Mutational analysis of a minibinder against a Corynebacterium Asp23/Gls24 protein

The starting design was a 72-residue minibinder that lay with its third strand along an edge strand of the target, an Asp23/Gls24 family envelope stress response protein from Corynebacterium. All structures and binding outcomes here are predictions from computed models, not measurements.

Target sequence: MAGPITRETGEALRDAALGVPGVADLSSGRFGEVALLLPGERIRGIRAAERDELFGAEIHIVFDVGSARPIAEVATEVRAAALDSLNDPLDFIDVVVADAQKL

Starting design: SPYEELVRKIRKEMRENGDPEAVRKIFRAQTGVTNIEDVFLVKEGGIPVAIVVVPDKDGRSINIFRFSAEPQ

Structure prediction before any mutation:
């Protein structure tokens, strides 16, 4: 039984992703189109996603090239941290490494 | 850095040939990832973007790695 992503869930996903070493920021996309739309505000880099009858989320990150971490390991840790942050897990979480930045 | 080298090599391939199989080989060599499900090239706002799709172990999730042909 899928539902919309709540503010609480969106904030948990954002905070979990930002806490992973190797993540420089969340990415809002080329035109600002990647965001969780909430009444009166937006959470950048988080977007609801559906596949068939499955309901999940995308987390779009900016990789920190200065971290010297393997990019695939960072993506794996973002998913794990995001899943651990949720009381009621989504059916899936896709991690999109959308950009890179040197901090 | 390993990521800077990865990006440099993929951008060179996109400029010269635009061959998804070559992109797959570069990504595998530079990252060690072997379970690449798909690689394809698209255009976003006229700029070529390479997209590498890597399934996660949970059987439902995927990782998507995007490499723009031009620096942002």
């Amino acid at each position: 039984m899928a539902g919309p992503i709540t503010r609480e869930t969106g904030e948990a996903l954002r905070d979990a992703a930002l806490g992973v070493p190797g993540v420089a920021d969340l990415s809002s996309g080329r035109f600002g189109e990647v965001a969780l739309l909430l009444p009166g505000e937006r959470i950048r880099g988080i977007r609801a996603a559906e596949r068939d009858e499955l309901f999940g989320a995308e987390i779009h990150i900016v990789f920190d090239v200065g971290s010297a971490r393997p990019i695939a390991e960072v993506a794996t840790e973002v998913r794990a941290a995001a899943l651990d942050s949720l009381n009621d897990p989504l059916d899936f979480i896709d991690v999109v490494v959308a950009d890179a930045q040197k901090l | 850095s390993p990521y800077e080298e990865l990006v440099r090599k993929i951008r060179k391939e996109m400029r010269e040939n635009g061959d998804p199989e070559a992109v797959r080989k570069i990504f595998r060599a530079q990252t060690g990832v072997t379970n690449i499900e798909d690689v394809f090239l698209v255009k976003e706002g006229g700029i070529p973007v390479a997209i590498v799709v890597v399934p996660d172990k949970d059987g439902r999730s995927i990782n998507i790695f995007r490499f723009s042909a031009e620096p942002q």

Binder residues Ile62, Ile64 and Arg66 formed backbone hydrogen bonds with target Val95 and Val97. Binder Phe65 rested against target Ile71, Ala72, Ala75 and Val97, while Tyr3, on the binder's first helix, met target Phe63, Val65, Ile71 and Ala100. At the other end of the strand, binder Asp56, Ser61 and Asn63 surrounded target Arg79. Each design was made from, and compared with, the best one so far, called the working design.

Swapped into the working design, F65V severely impaired predicted binding. The binder's phenylalanine had bridged three residues of a target helix and Val97 on the neighboring strand, and the variant could not be placed reliably. Valine suits a strand, but was probably too short to fill this hydrophobic space.

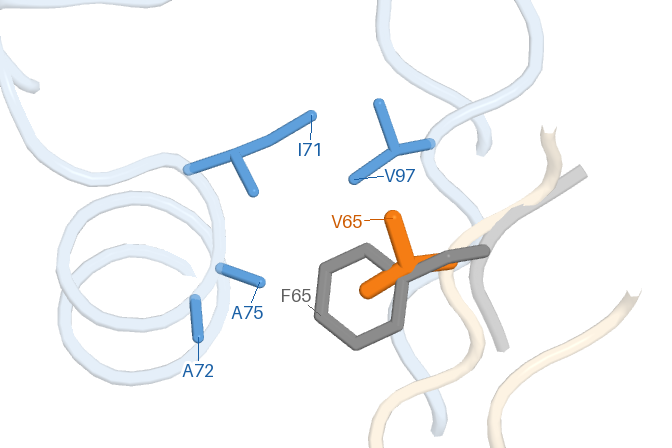
F65V beside target Ile71, Ala72, Ala75 and Val97, with the old side chain gray, the new one orange and target residues blue. Dashes in these pictures mark polar contacts in a single prediction; the description keeps to bonds found in a majority of the models.

I64L yielded a binder predicted to grip the target far less firmly. Binder Ile64 had paired with the backbone of target Val95 and Val97 and leaned on Val96; with leucine, no dependable binding position emerged. The two side chains are isomers, so shape or isoleucine's stronger strand preference may have mattered.

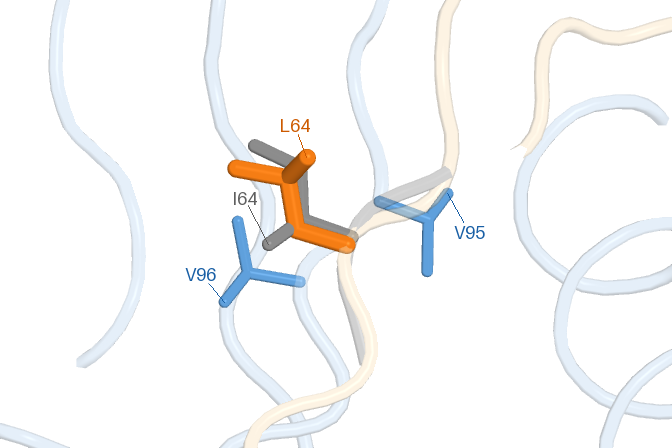
I64L laid onto the earlier design's pose, near target Val95 and Val96.

With R60Y and R66K together, computed affinity declined sharply. Binder Arg60, in the loop before the third strand, had touched target Leu54 and hydrogen-bonded through its backbone to Arg51, while binder Arg66 had covered target Val96. The variant's placement was uncertain, and the loss could not be assigned to either mutation.

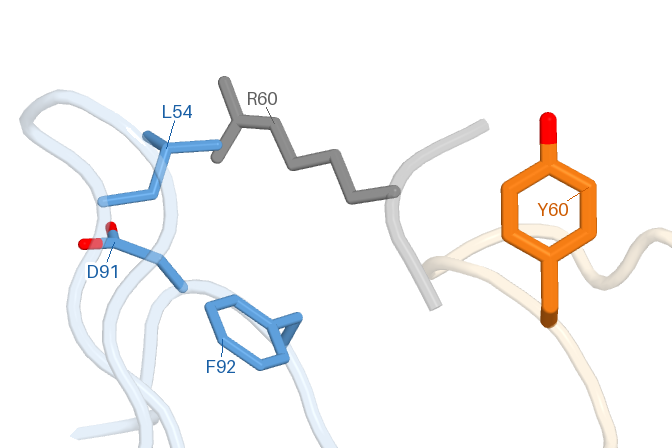
R60Y laid onto the earlier design's pose, near target Leu54, Asp91 and Phe92.

The design carrying E4D and S61H was judged a weaker binder in the model. Binder Asp4 formed a salt bridge with target Lys102, which Glu4 had only grazed. Binder His61 kept serine's contacts with target Arg79 and the Ile93 backbone, and also reached Leu83 and Phe92. Nearby, binder Arg60 gained a bond to the target's Asp91 backbone but left Leu54, suggesting that the larger ring shifted the loop.

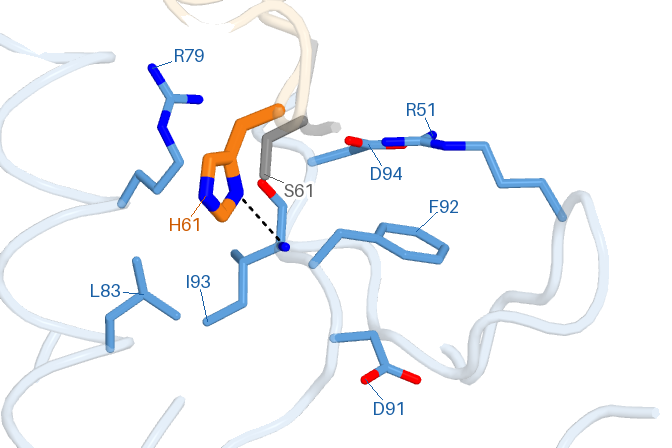
S61H among target Arg79, Leu83, Phe92 and Ile93.

The Y3H and D56Q variant lost much of its predicted affinity. Histidine offered less hydrophobic surface to the target patch under binder Tyr3, and neutral glutamine could not reproduce the salt bridge from binder Asp56 to target Arg79. Either change might explain why the model found no convincing arrangement.

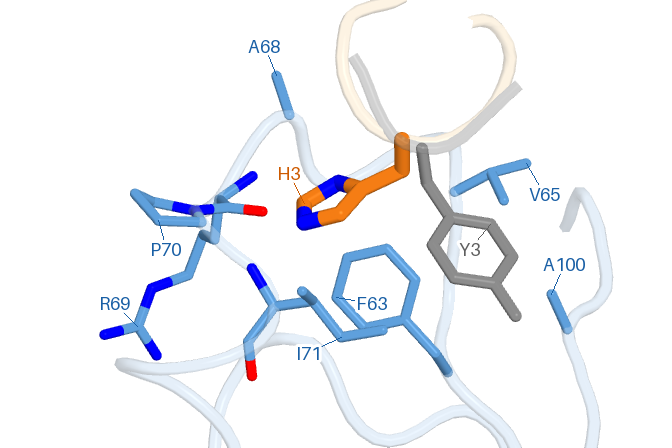
Y3H laid onto the earlier design's pose, near target Phe63, Val65, Ile71 and Ala100.

Introducing Y3H with Q72Y greatly impaired modeled binding. Gln72, the binder's terminal residue, had only brushed target Arg30 and Asp99, whereas Tyr3 had contacted four nonpolar residues. The complex was again poorly defined. This pointed to Y3H as the shared cause, although it was never tested alone.

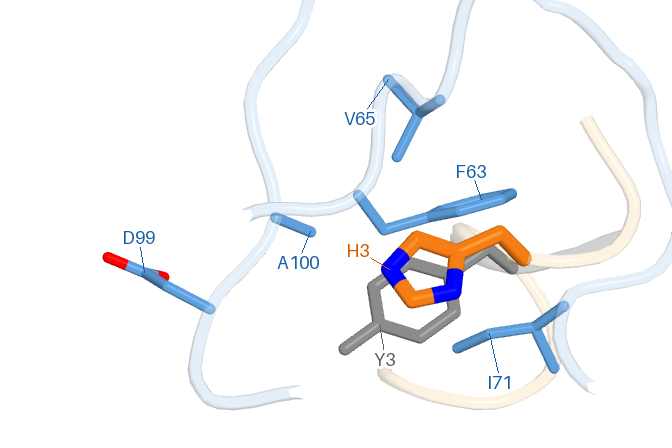
Y3H laid onto the earlier design's pose, with target Phe63, Val65, Ile71, Asp99 and Ala100.

R66S produced a binder expected to hold the target much more loosely. Binder Arg66 had paired with the backbone of target Val97 and lain across Val96, and the variant had no reliable position. Serine retains the same backbone groups, so the likely deficit was the long aliphatic stem that had covered the valine.

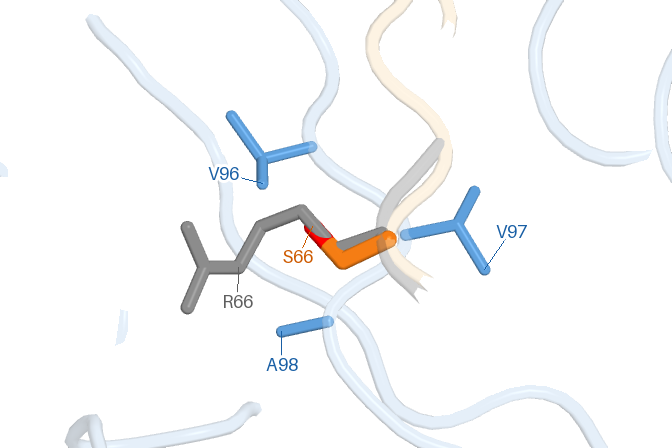
R66S laid onto the earlier design's pose, beside target Val96, Val97 and Ala98.

In silico, the affinity of the K25A variant improved, and it became the working design. Neither lysine nor alanine at this position in the binder's second helix made lasting contact with the target. Alanine favors helices and may have steadied the fold, but the contacts did not explain the gain.

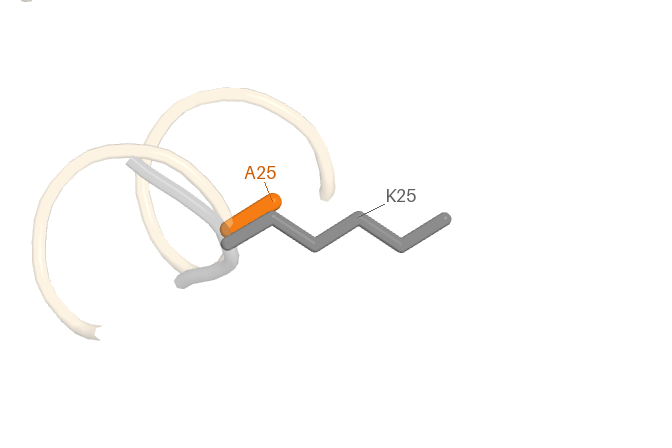
K25A, with no target residue close enough to be drawn.

The design combining I64N and F65M was judged far worse in predicted binding. Asparagine, polar and a poor strand former, replaced the binder isoleucine that had rested on target Val96. Flexible methionine replaced the ring beside target Ile71 and Ala75. No trustworthy complex resulted, and either mutation could have been responsible.

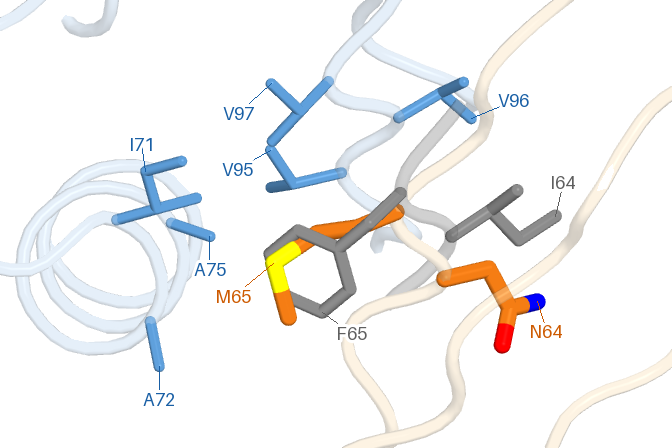
I64N and F65M near target Ile71, Ala72, Ala75, Val95, Val96 and Val97.

The K9L and I62R variant gained substantially in predicted affinity, and both mutations joined K25A in the working design. Position 9, in the binder's first helix, stayed clear of the target. Binder Arg62 kept its backbone bonds to target Arg79, Asp94 and Val95, but gave up isoleucine's packing against Asp94 and approached the like-charged Arg51. Binder Asn63 newly touched target Ala75 and hydrogen-bonded to Thr76. The strand may have seated better against the target helix, though neither mutation could be credited separately.

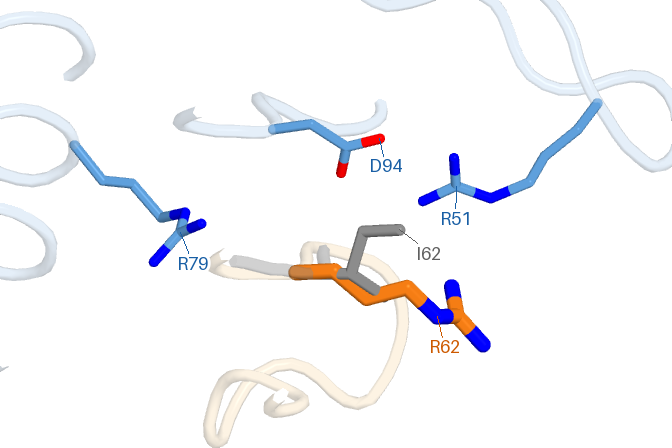
I62R near target Arg51, Arg79 and Asp94.

Placed in this working design, D56E left predicted binding about the same and was not kept. The longer acid preserved the binder loop's salt bridge with target Arg79 and added a hydrogen bond to Thr76. Binder Phe27 and Ser68 also reached target Ile71 and Arg30, respectively. Negative charge apparently served here at either length.

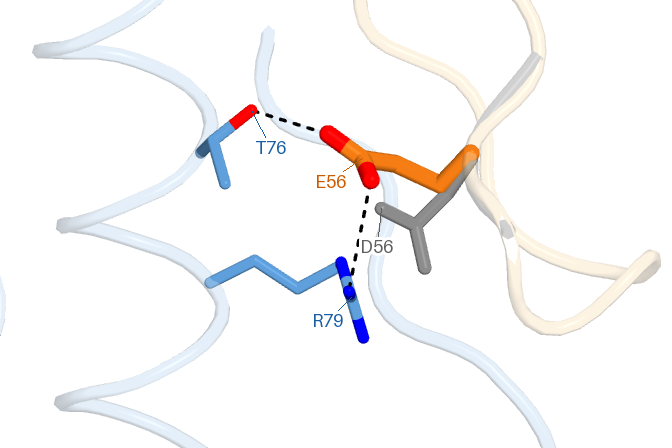
D56E beside target Thr76 and Arg79.

S1K with R62E yielded a binder modeled to grip about as firmly, and neither mutation was retained. Binder position 1 lost a marginal contact with target Val65. Binder Glu62 kept the backbone bonds, but exchanged one like-charged neighbor, target Arg51, for another, Asp94. This suggested that the backbone mattered more than the charge at this position.

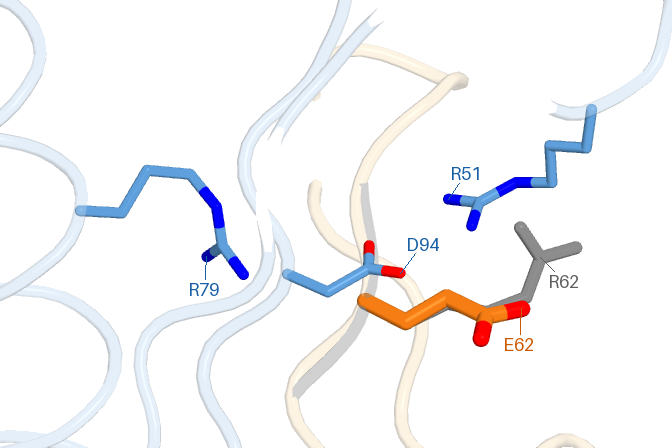
R62E near target Arg51, Arg79 and Asp94.

With E4D and S61Q, computed affinity fell steeply. In the working design, binder Glu4 both touched target Val65 and formed a salt bridge with Lys102; aspartate kept only the bridge. Binder Gln61 pressed against target Arg79, Phe92 and Ile93 but lost serine's bond to the Ile93 backbone. Binder Arg60 also released target Leu54 and Asp91, again consistent with a crowded loop.

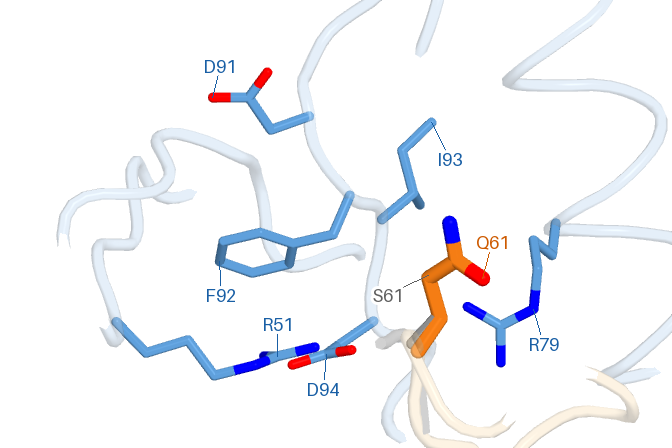
S61Q among target Arg79, Phe92 and Ile93.

The design with R62E and N63W was predicted to bind less well. Binder Glu62 lost the backbone bond to target Arg79. Binder Trp63 covered target Ala72, Ala75 and Thr76, but gave up asparagine's hydrogen bonds to Thr76 and Arg79, while binder Phe65 lost both alanines. Contacts along the binder's first helix also rearranged. Because R62E had been tolerated earlier, tryptophan displacing Phe65 was the likelier cause.

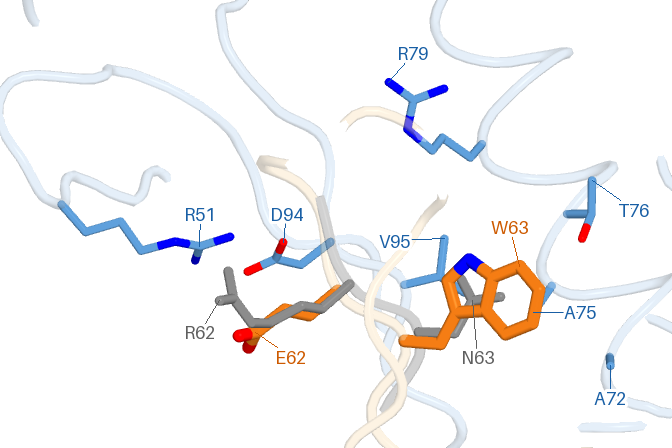
R62E and N63W near target Ala72, Ala75, Thr76, Arg79 and Asp94.

The G45S and R66L variant kept roughly the same predicted affinity and was not adopted. Ser45, in a binder loop, gained a contact with target Phe31. Binder Leu66 matched arginine's contacts with target Val96 and Ala98 and its pairing with Val97. Set against R66S, this suggested that the position needed nonpolar bulk more than positive charge.

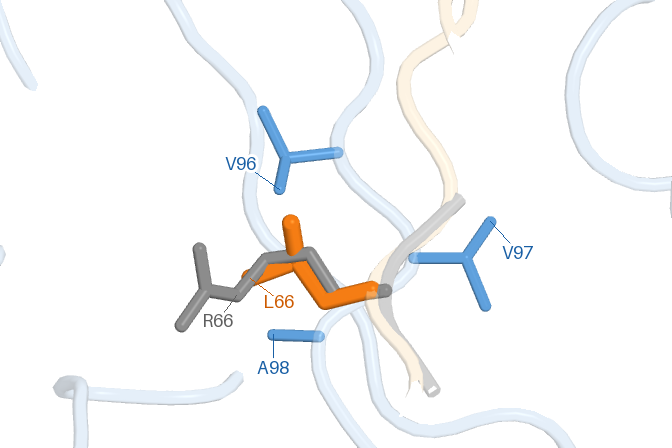
R66L beside target Val96, Val97 and Ala98.

Introducing R28E did not appreciably alter modeled binding, so the working design stood. Neither residue at this site in the binder's second helix engaged the target persistently, which probably explains why reversing the charge mattered little.

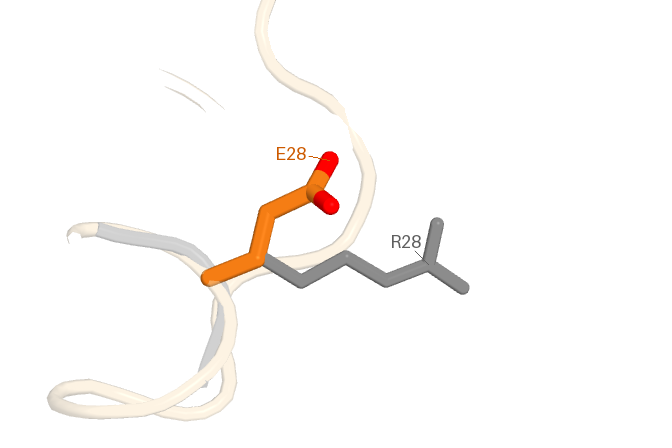
R28E, with no target residue near enough to be shown.

S61E with I64Y gave a binder predicted to grip less firmly. Binder Glu61 added a salt bridge to target Arg79, and binder Tyr64 kept the strand pairing while extending to target Asp94. Despite these and some peripheral gains, binder Arg60 lost target Leu54 and Asp91, and binder Asn63 lost its bond to target Thr76. Every enlargement of Ser61 had thus cost the Leu54 contact, although each came with a second mutation.

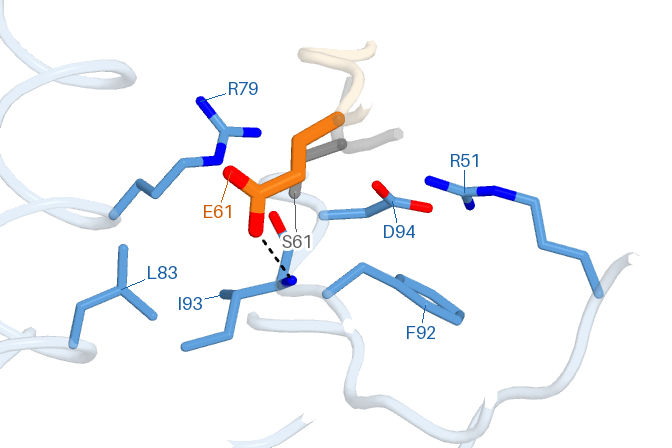
S61E among target Arg79, Phe92 and Ile93.

In silico, the affinity of the R62T and N63F variant was on par with the working design, which remained unchanged. Binder Thr62 removed the like charge near target Arg51 but lost the backbone bond to Arg79. Binder Phe63 traded hydrogen bonds for packing against target Ala75, Thr76, Arg79 and Val95, while binder Asp58 and Ser61 made new polar contacts with Arg79. Unlike tryptophan, the smaller ring left the contacts of binder Phe65 intact.

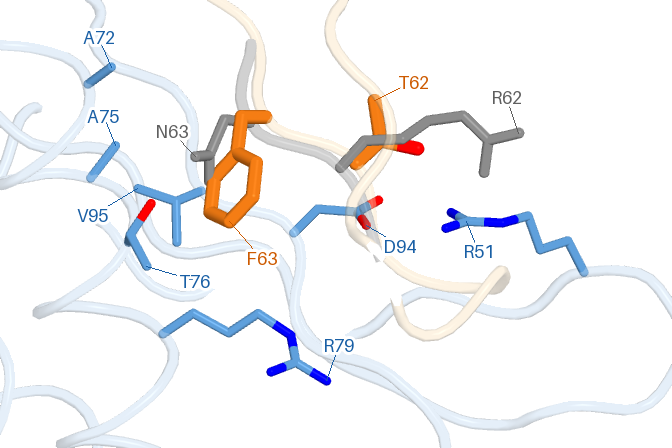
R62T and N63F near target Ala75, Thr76, Arg79, Asp94 and Val95.

The best design overall carried K9L, K25A and I62R. It had a confidently modeled interface and was predicted to bind far better than the starting design.

Final design: SPYEELVRLIRKEMRENGDPEAVRAIFRAQTGVTNIEDVFLVKEGGIPVAIVVVPDKDGRSRNIFRFSAEPQ

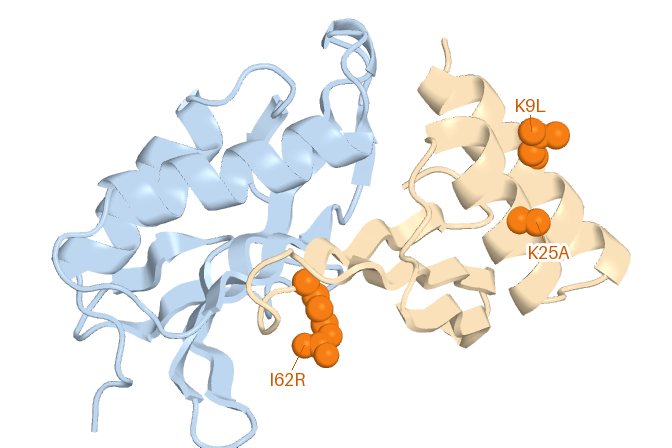
The final complex, with the target pale blue, the binder pale orange and side chains that differ from the start as orange spheres.

For this target, the predictions favored a binder strand, residues 62 to 66, paired with the backbone of target Val95 and Val97. They favored phenylalanine at binder position 65 against the target helix, isoleucine at 64 and a substantial side chain such as arginine or leucine at 66 over target Val96, and probably tyrosine at 3 on the patch around target Phe63. Near target Arg79, they supported an acid at binder position 56, a small serine at 61 and asparagine or phenylalanine at 63, while position 62 accepted arginine, glutamate or threonine. They argued against valine at 65, serine at 66 and even the conservative leucine at 64. With less certainty, they also disfavored histidine at 3, larger residues at 61 and tryptophan at 63, where added contacts came at the expense of neighboring ones.